Side-chain replacements in a minibinder against a HEPN domain protein

The surface that the binder covered, on a HEPN domain-containing protein from Rhodospirillaceae, consisted of a helical face and the loops beside it. The helices mixed charged side chains with nonpolar ones, and the loops presented aromatic rings and prolines. All structures and binding effects described here were computed, not measured, and may be mistaken.

Target sequence: MTAAERDIEAARRLLPEMPDQAIFHAQQAAEKMTRAVCEGEGLAVGRTHNIGQAAGSLPDGHVFKEDLLGLDSLSAAATAWRYPSPGGWFPAMPDPGDVEAALADIEALLPEIRDWLSER

Starting binder, 77 residues: SKKDLLLLAIQLHIESAEDETDAEILREIRETVETEDITAKQLAEKRNELIAENDVTDYLIDSFKMLLQAFVRLFGQ

The two are predicted to dock like this:
Amino acid sequence: MTAAERDIEAARRLLPEMPDQAIFHAQQAAEKMTRAVCEGEGLAVGRTHNIGQAAGSLPDGHVFKEDLLGLDSLSAAATAWRYPSPGGWFPAMPDPGDVEAALADIEALLPEIRDWLSER
Amino acid sequence: SKKDLLLLAIQLHIESAEDETDAEILREIRETVETEDITAKQLAEKRNELIAENDVTDYLIDSFKMLLQAFVRLFGQ
């Protein structure tokens, strides 16, 4: 079981009671998936929370580039969390439906990436 | 319970960690929360001690922020 699959399971377990925790794990899964694809192409990507930067290094027309770029909104959520505003310690609780939609997209993409990696 | 939810969140951060040192640090936090009736301030102080004693990753720093958020939202402190 890969670390990204563990993050997806974690997000599902947290989503009912703690959507803010669930979105963090969704972001972790998206980062790990993006890094795995880049490494499968032989690209050296550093540790980054910016999915768009990492996915942007993929060749134009790569089978997963647009799907991974579409997950970039999760990088913004991670960045906002690191610097809470003076008017509050934490960002607003995310809408559980938005978290569900992000997880559904990630869950659809992960097996395609896993199969792609296994065939290389 | 609220404590059970916090312990679940900690456990899932342990399972998500790719670095074994991060996982070990998070296990120590889980044990502290499980065995003691601590405050958010005490949890943050424990975080600071562990960060000072170890070469920590961005994942661990983010994990501590998320776990303090969970604590404050569940217990109001």

Below, target residues are marked as such, and all others belong to the binder. At the start, binder helix 1 lay along target A10, R13, L14 and E17, while helix 4 covered target F24, W81 and F90. Each mutant was made from, and compared with, the best design so far, called the reference.

Mutant 1. L12H+K41E was predicted to boost binding and became the reference. In helix 1, H12 rested against target A10, R13 and L14, just as the leucine had. Position 41, in helix 3, had no lasting contact as either lysine or glutamate. The contacts therefore did not explain the gain, and neither replacement could be credited alone.

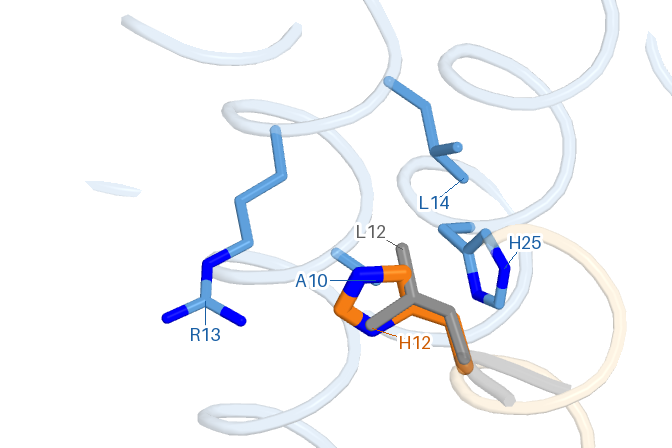
L12H, with the old side chain in gray, the new one in orange, and target A10, R13, L14 and H25 in blue. Here and below, any dashes link polar atoms that lie close in one sampled model; the text counts only contacts that most of the models share.

Mutant 2. H12W+E15W+T57Q was predicted to diminish binding. W12 kept the histidine's partners and added target E9, the backbone of W15 hydrogen-bonded to target R6, and loop residue Q57 grazed target R47. In helix 4, however, Y59 lost its packing against target F24. Two bulky rings on helix 1 may have disturbed the seating of the other helix.

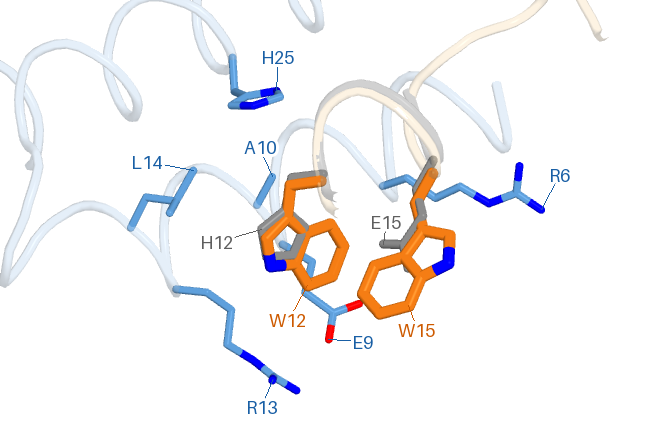
H12W+E15W beside target R6, E9, A10, R13 and L14.

Mutant 3. For S16N+R73S, the prediction was greatly diminished binding. In the reference, S16 of helix 1 hydrogen-bonded to target D7 and K32. R73 of helix 4 formed a salt bridge with target D20, bonded to the backbone of target P91 and lay against target M93. The mutant could not be placed reliably on the target. Asparagine may have been too large for the first site, or serine too short for the second.

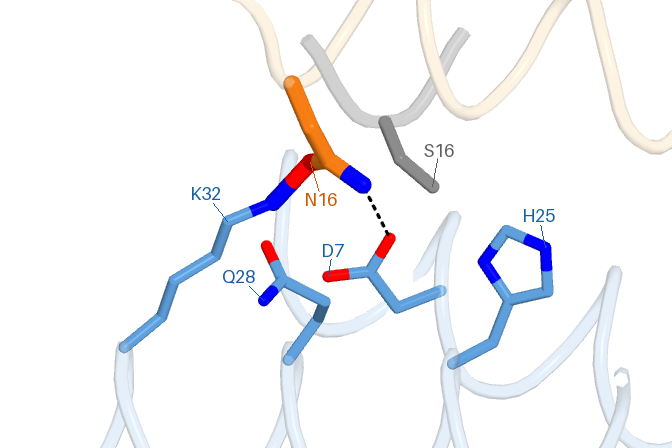
S16N with target D7, H25, Q28 and K32.

Mutant 4. A40S left predicted binding about the same and was not kept. Neither alanine nor serine at this helix 3 position made a persistent contact with the target, so the added hydroxyl presumably had no partner across the interface.

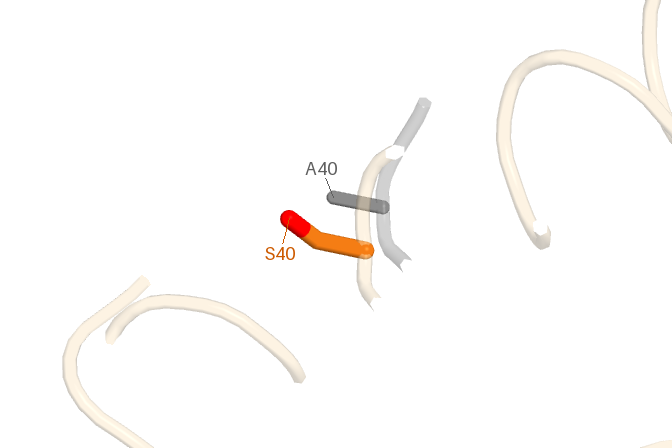
A40S, with no target residue near enough to be drawn.

Mutant 5. R47M was predicted to boost binding and was carried forward. The arginine in helix 3 had made no stable contact, whereas methionine settled against target P84. F64 and L68 also met that proline and N48 hydrogen-bonded to its backbone, although M66 left target W81. A flexible, uncharged side chain probably suited this largely nonpolar loop better than arginine, whose charge is costly to remove from water.

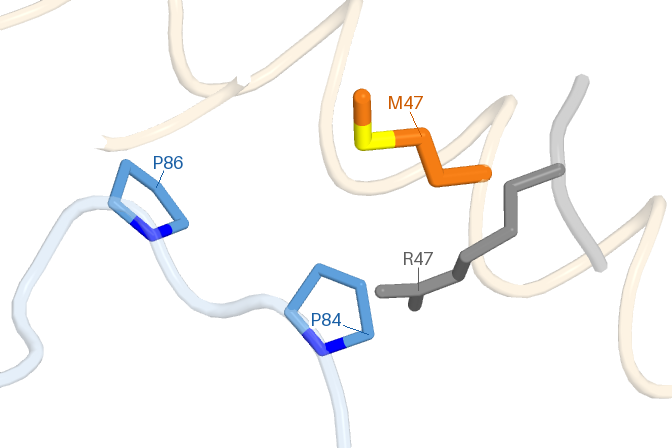
R47M near target P84 and P86.

Mutant 6. D19W+M66S diminished predicted binding. Loop position 19 only brushed target R47, before and after. In helix 4, M66 had lain across target D20, Q21 and F24; serine added a hydrogen bond to target Q21 but packed against target F24 alone. Hydrogen bonds from S16 to target K32 and from Q69 to target D20 also disappeared. One new polar bond may have been poor compensation for the surface that methionine covered.

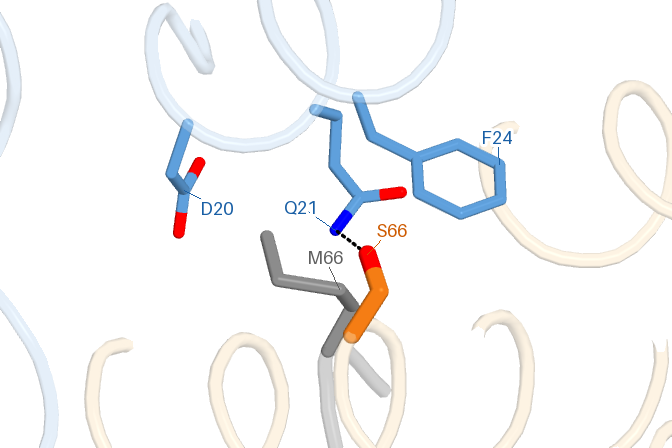
M66S with target D20, Q21 and F24.

Mutant 7. With Q69I+R73I, binding was predicted to diminish. Both original helix 4 residues had engaged target D20, Q69 by a hydrogen bond and R73 by a salt bridge. The isoleucines offered only packing, I69 against target W81 and P91 and I73 against target M93. M47, N48 and F64 also parted from target P84. Depriving the aspartate of both polar partners was a plausible cause.

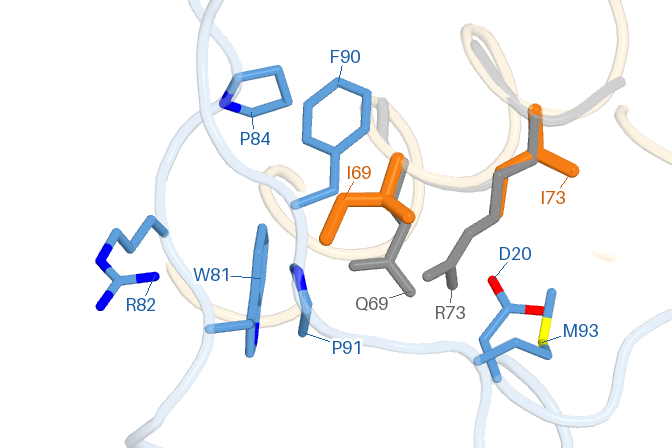
Q69I+R73I among target D20, W81, F90, P91 and M93.

Mutant 8. A40S+D62E+K65I made little difference to predicted binding, and the reference stood. Position 40 stayed marginal. In helix 4, the longer E62 reached target H49 with a hydrogen bond, while I65 still leaned on target W81 but lacked the lysine's bond to its backbone. M47 and N48 switched from target P84 to target W81, and F64 also left the proline. Gains and losses may have balanced.

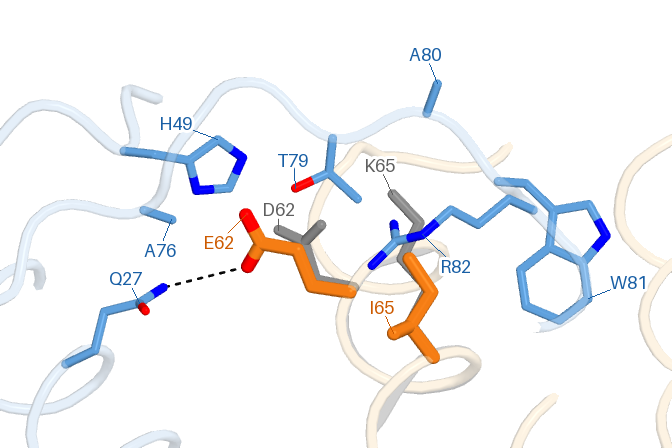
D62E+K65I with target H49, A80, W81 and R82.

Mutant 9. E18N+D62P was predicted to diminish binding severely. E18, in the loop after helix 1, had formed salt bridges with target R35 and R47, whereas D62 had only skimmed target F24 and H49. No trustworthy arrangement of the complex emerged. Asparagine removed a complementary charge, and proline, which lacks a backbone NH, may have distorted helix 4; either could have been responsible.

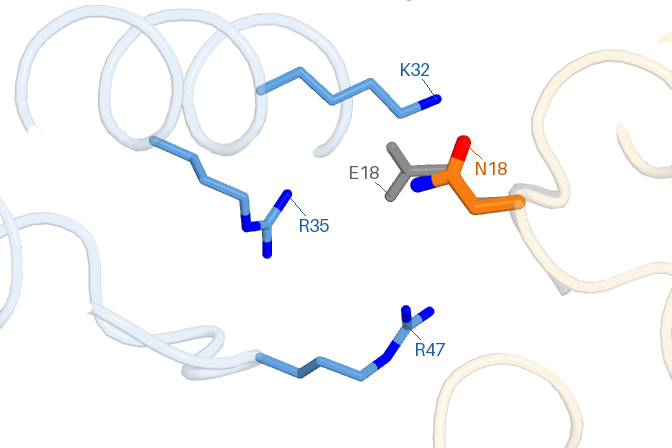
E18N beside target K32, R35 and R47.

Mutant 10. Diminished binding was the prediction for E18W+A40M. W18 spread over target E31, K32, R35 and R47 and hydrogen-bonded to target Q28, but could not replace the glutamate's salt bridges. M40 found no steady partner. Elsewhere, D62 paired with target R82, and M47, N48 and F64 left target P84. The result suggested that the basic patch around position 18 favored an opposite charge over broad coverage.

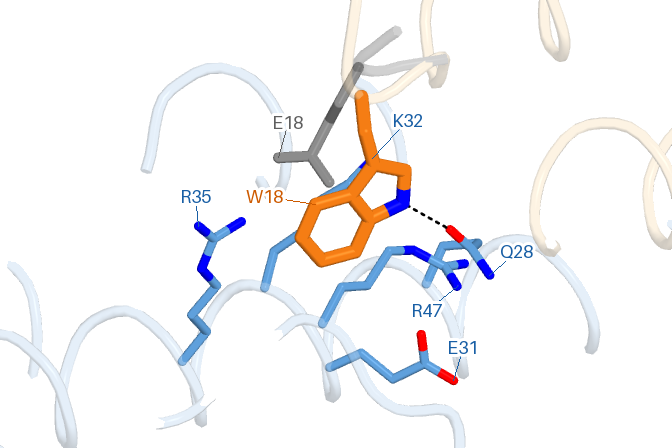
E18W with target Q28, E31, K32, R35 and R47.

Mutant 11. K65E was predicted to leave binding essentially unchanged and was not adopted. The lysine had packed against target W81 and bonded to its backbone, while glutamate scarcely reached target R82. M47, N48 and F64 again lost target P84. Evidently neither the lysine's charge nor those proline contacts were essential, which cautioned against attributing the benefit of R47M to the proline alone.

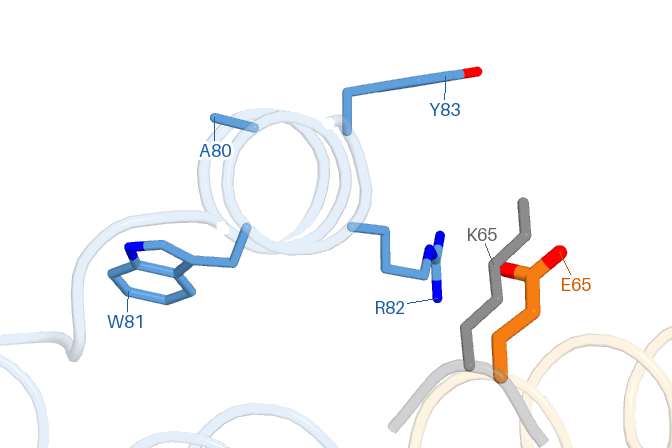
K65E near target A80, W81, R82 and Y83.

Mutant 12. L5A+Q69H+V72T sharply diminished predicted binding. In helix 1, A5 gave up the leucine's packing against target E17. In helix 4, H69 preserved contacts with target D20 and F90, but T72 lost the valine's hold on target F90. L8 also separated from target L14, and M66 stopped packing against target Q21. Smaller or more polar side chains at positions 5 and 72 may have loosened both helices.

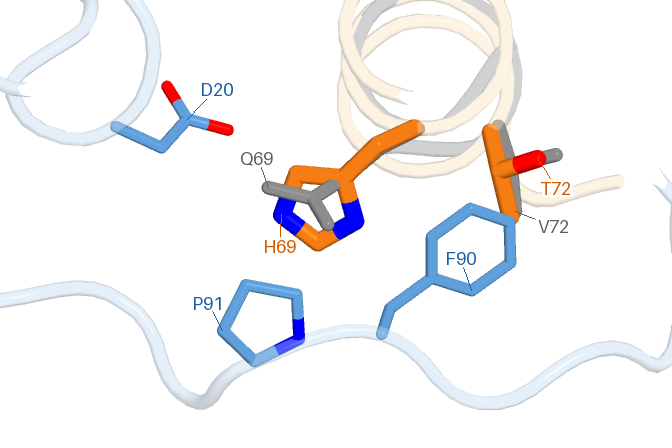
Q69H+V72T with target D20, F90 and P91.

Mutant 13. The pair L8W+Q69I was predicted to diminish binding. W8 extended the helix 1 contact with target L14 to target R13. I69 lay against target F90 and P91 but could not supply the glutamine's hydrogen bond to target D20. L68 gained target Y83, while M47, N48 and F64 lost target P84. The cost of a bulky ring could not be separated from that of the missing bond.

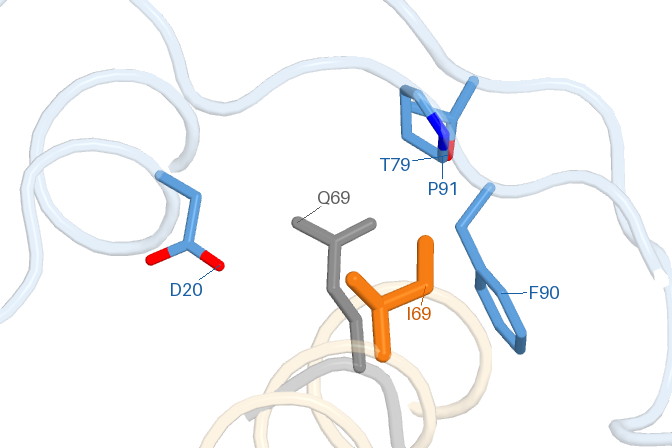
Q69I beside target D20, T79, F90 and P91.

Mutant 14. Predicted binding held about level with L8V+D58T+I61Q, so the reference was retained. V8 packed against target R13 instead of target L14. In helix 4, position 58 remained barely within reach of target H49, and position 61 lost a faint touch with target R82. L5 gained target M18 and D62 paired with target R82, as M47, N48 and F64 left target P84. The three replaced positions appeared tolerant of these modest changes.

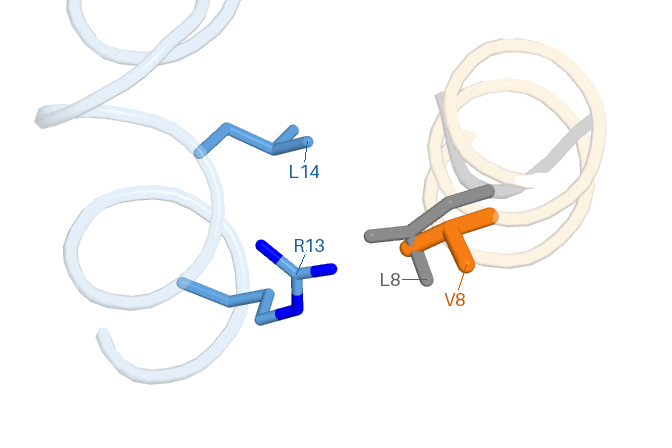
L8V with target R13 and L14.

Mutant 15. E41K+K65Q+Q69I was predicted to boost binding and became the reference. The restored K41 packed against target Y83, as did A44. Q65 lay against target W81 and W89 and hydrogen-bonded to the backbone of target R82. I69 gave up the bond to target D20 and met target P91 and P84, the latter vacated by M47, N48 and F64. Helix 1 also gained packing, against target R13 and M18. Q69I had appeared in two poorer mutants, so its value may have depended on its companions; the gain belonged to the combination.

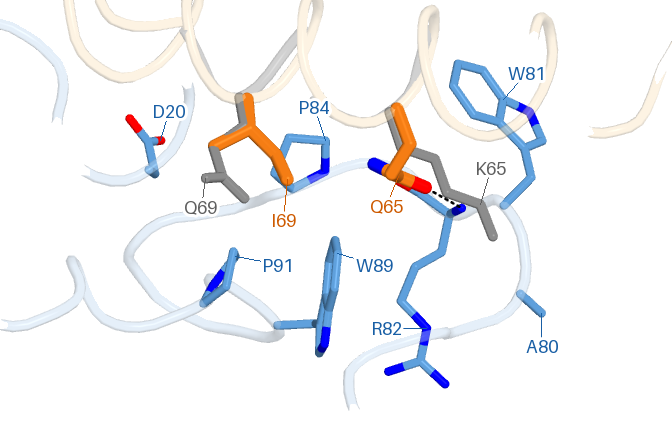
K65Q+Q69I among target D20, W81, R82, P84, W89 and P91.

Mutant 16. Q65I alone was predicted to diminish binding. Isoleucine lost the glutamine's hydrogen bond and only grazed target W81 and R82. In helix 3, K41 and A44 left target Y83 and M47 left target W81. New contacts from D62 to target R82 and from M66 to target W81 did not compensate. The glutamine had probably helped to hold the target loop against helix 3.

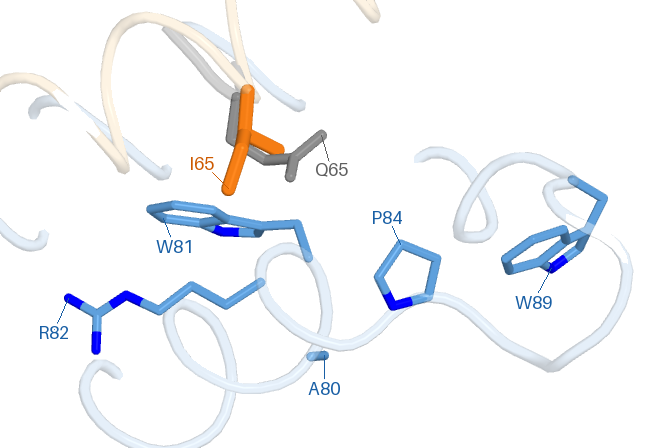
Q65I with target W81, R82, P84 and W89.

Mutant 17. N48S had no appreciable effect on predicted binding and was not carried forward. The asparagine in helix 3 had both packed against and hydrogen-bonded to target W81. Serine kept only a hydrogen bond, suggesting that the extra packing contributed little.

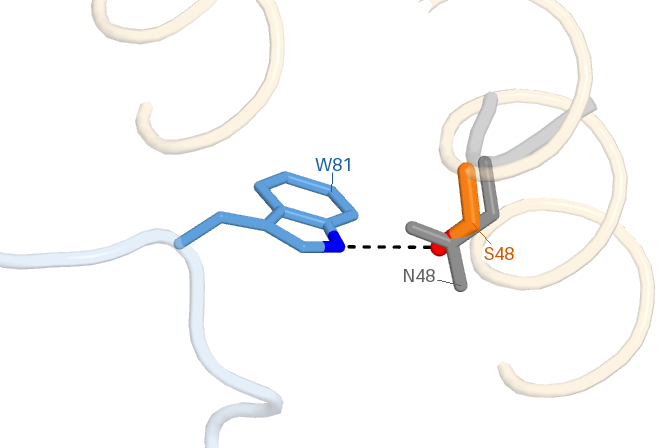
N48S beside target W81.

Mutant 18. For Q65Y, the computed effect was diminished binding. Tyrosine rested on target R82 and P84 instead of target W81 and W89, and made no bond to the loop backbone. Although D62 gained target R82 and I69 gained target F90, the same helix 3 contacts vanished as with Q65I. Two different replacements thus pointed to a preference for glutamine's slender, hydrogen-bonding side chain in this setting.

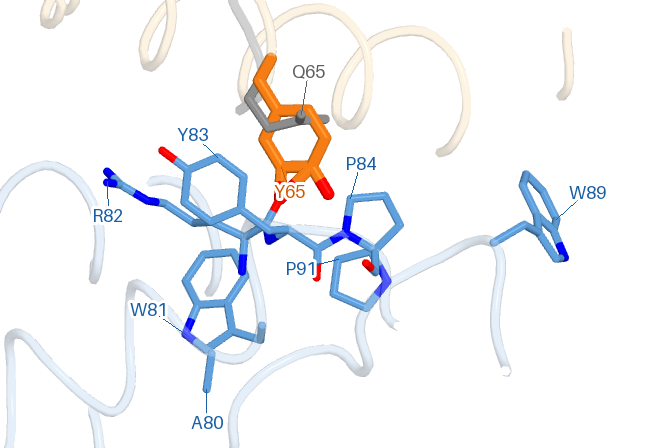
Q65Y with target W81, R82, Y83, P84 and W89.

Mutant 19. H12R+E18W+L68Y was predicted to diminish binding greatly. The binder shifted on the target. R12 left target L14 and formed a salt bridge with target D7, but came close to the like charges of target R6 and K32. W18 merely leaned on target R47, without the glutamate's salt bridges, and Y68 in helix 4 lost the leucine's packing against target W81, Y83 and P84. L5 and L8 also lost earlier partners. Repulsion, lost charge pairing and poor fit may all have contributed.

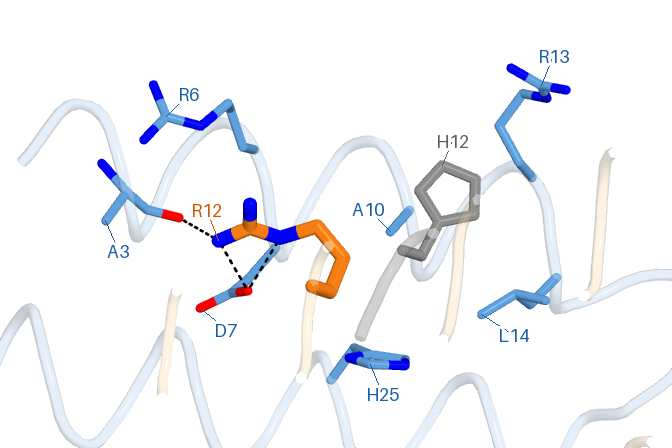
H12R among target A3, R6, D7, A10, L14 and H25.

The best design was mutant 15, which was predicted to bind far better than the starting binder. It carried L12H+R47M+K65Q+Q69I, position 41 having returned to lysine.

Final sequence: SKKDLLLLAIQHHIESAEDETDAEILREIRETVETEDITAKQLAEKMNELIAENDVTDYLIDSFQMLLIAFVRLFGQ

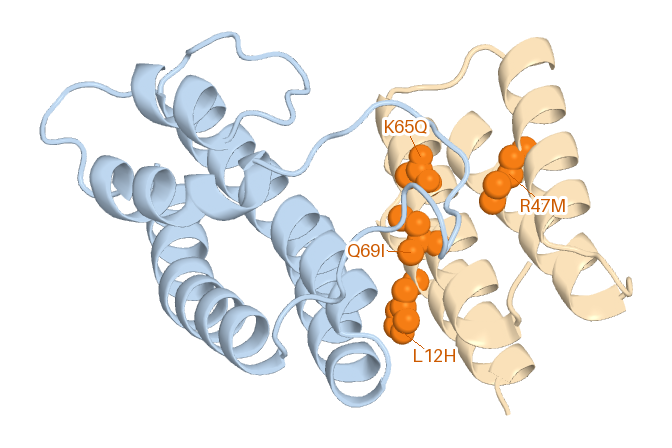
The final complex, with the target in pale blue, the binder in pale orange and the side chains that differ from the start as orange spheres.

On the target's helical face, the predictions favored moderately sized packing residues (L5, leucine or valine at 8, H12 and M66), with H13 and Y59 against target F24. They also favored keeping three polar anchors: a small hydroxyl at 16 for target D7 and K32, an acid at 18 for target R35 and R47, and arginine at 73 for target D20. These preferences were inferred from contacts and combined replacements.

Along the loop from target W81 to target P91, single replacements gave firmer evidence: methionine over arginine at 47, glutamine over isoleucine or tyrosine at 65, and either asparagine or serine at 48. Aliphatic L68, I69 and V72 completed the packing against the loop's aromatic rings and prolines. The predictions disfavored combinations that removed the polar anchors, shortened L5 or M66, put proline in helix 4, or introduced large aromatic side chains at 8, 12, 18 or 68, even when new contacts appeared.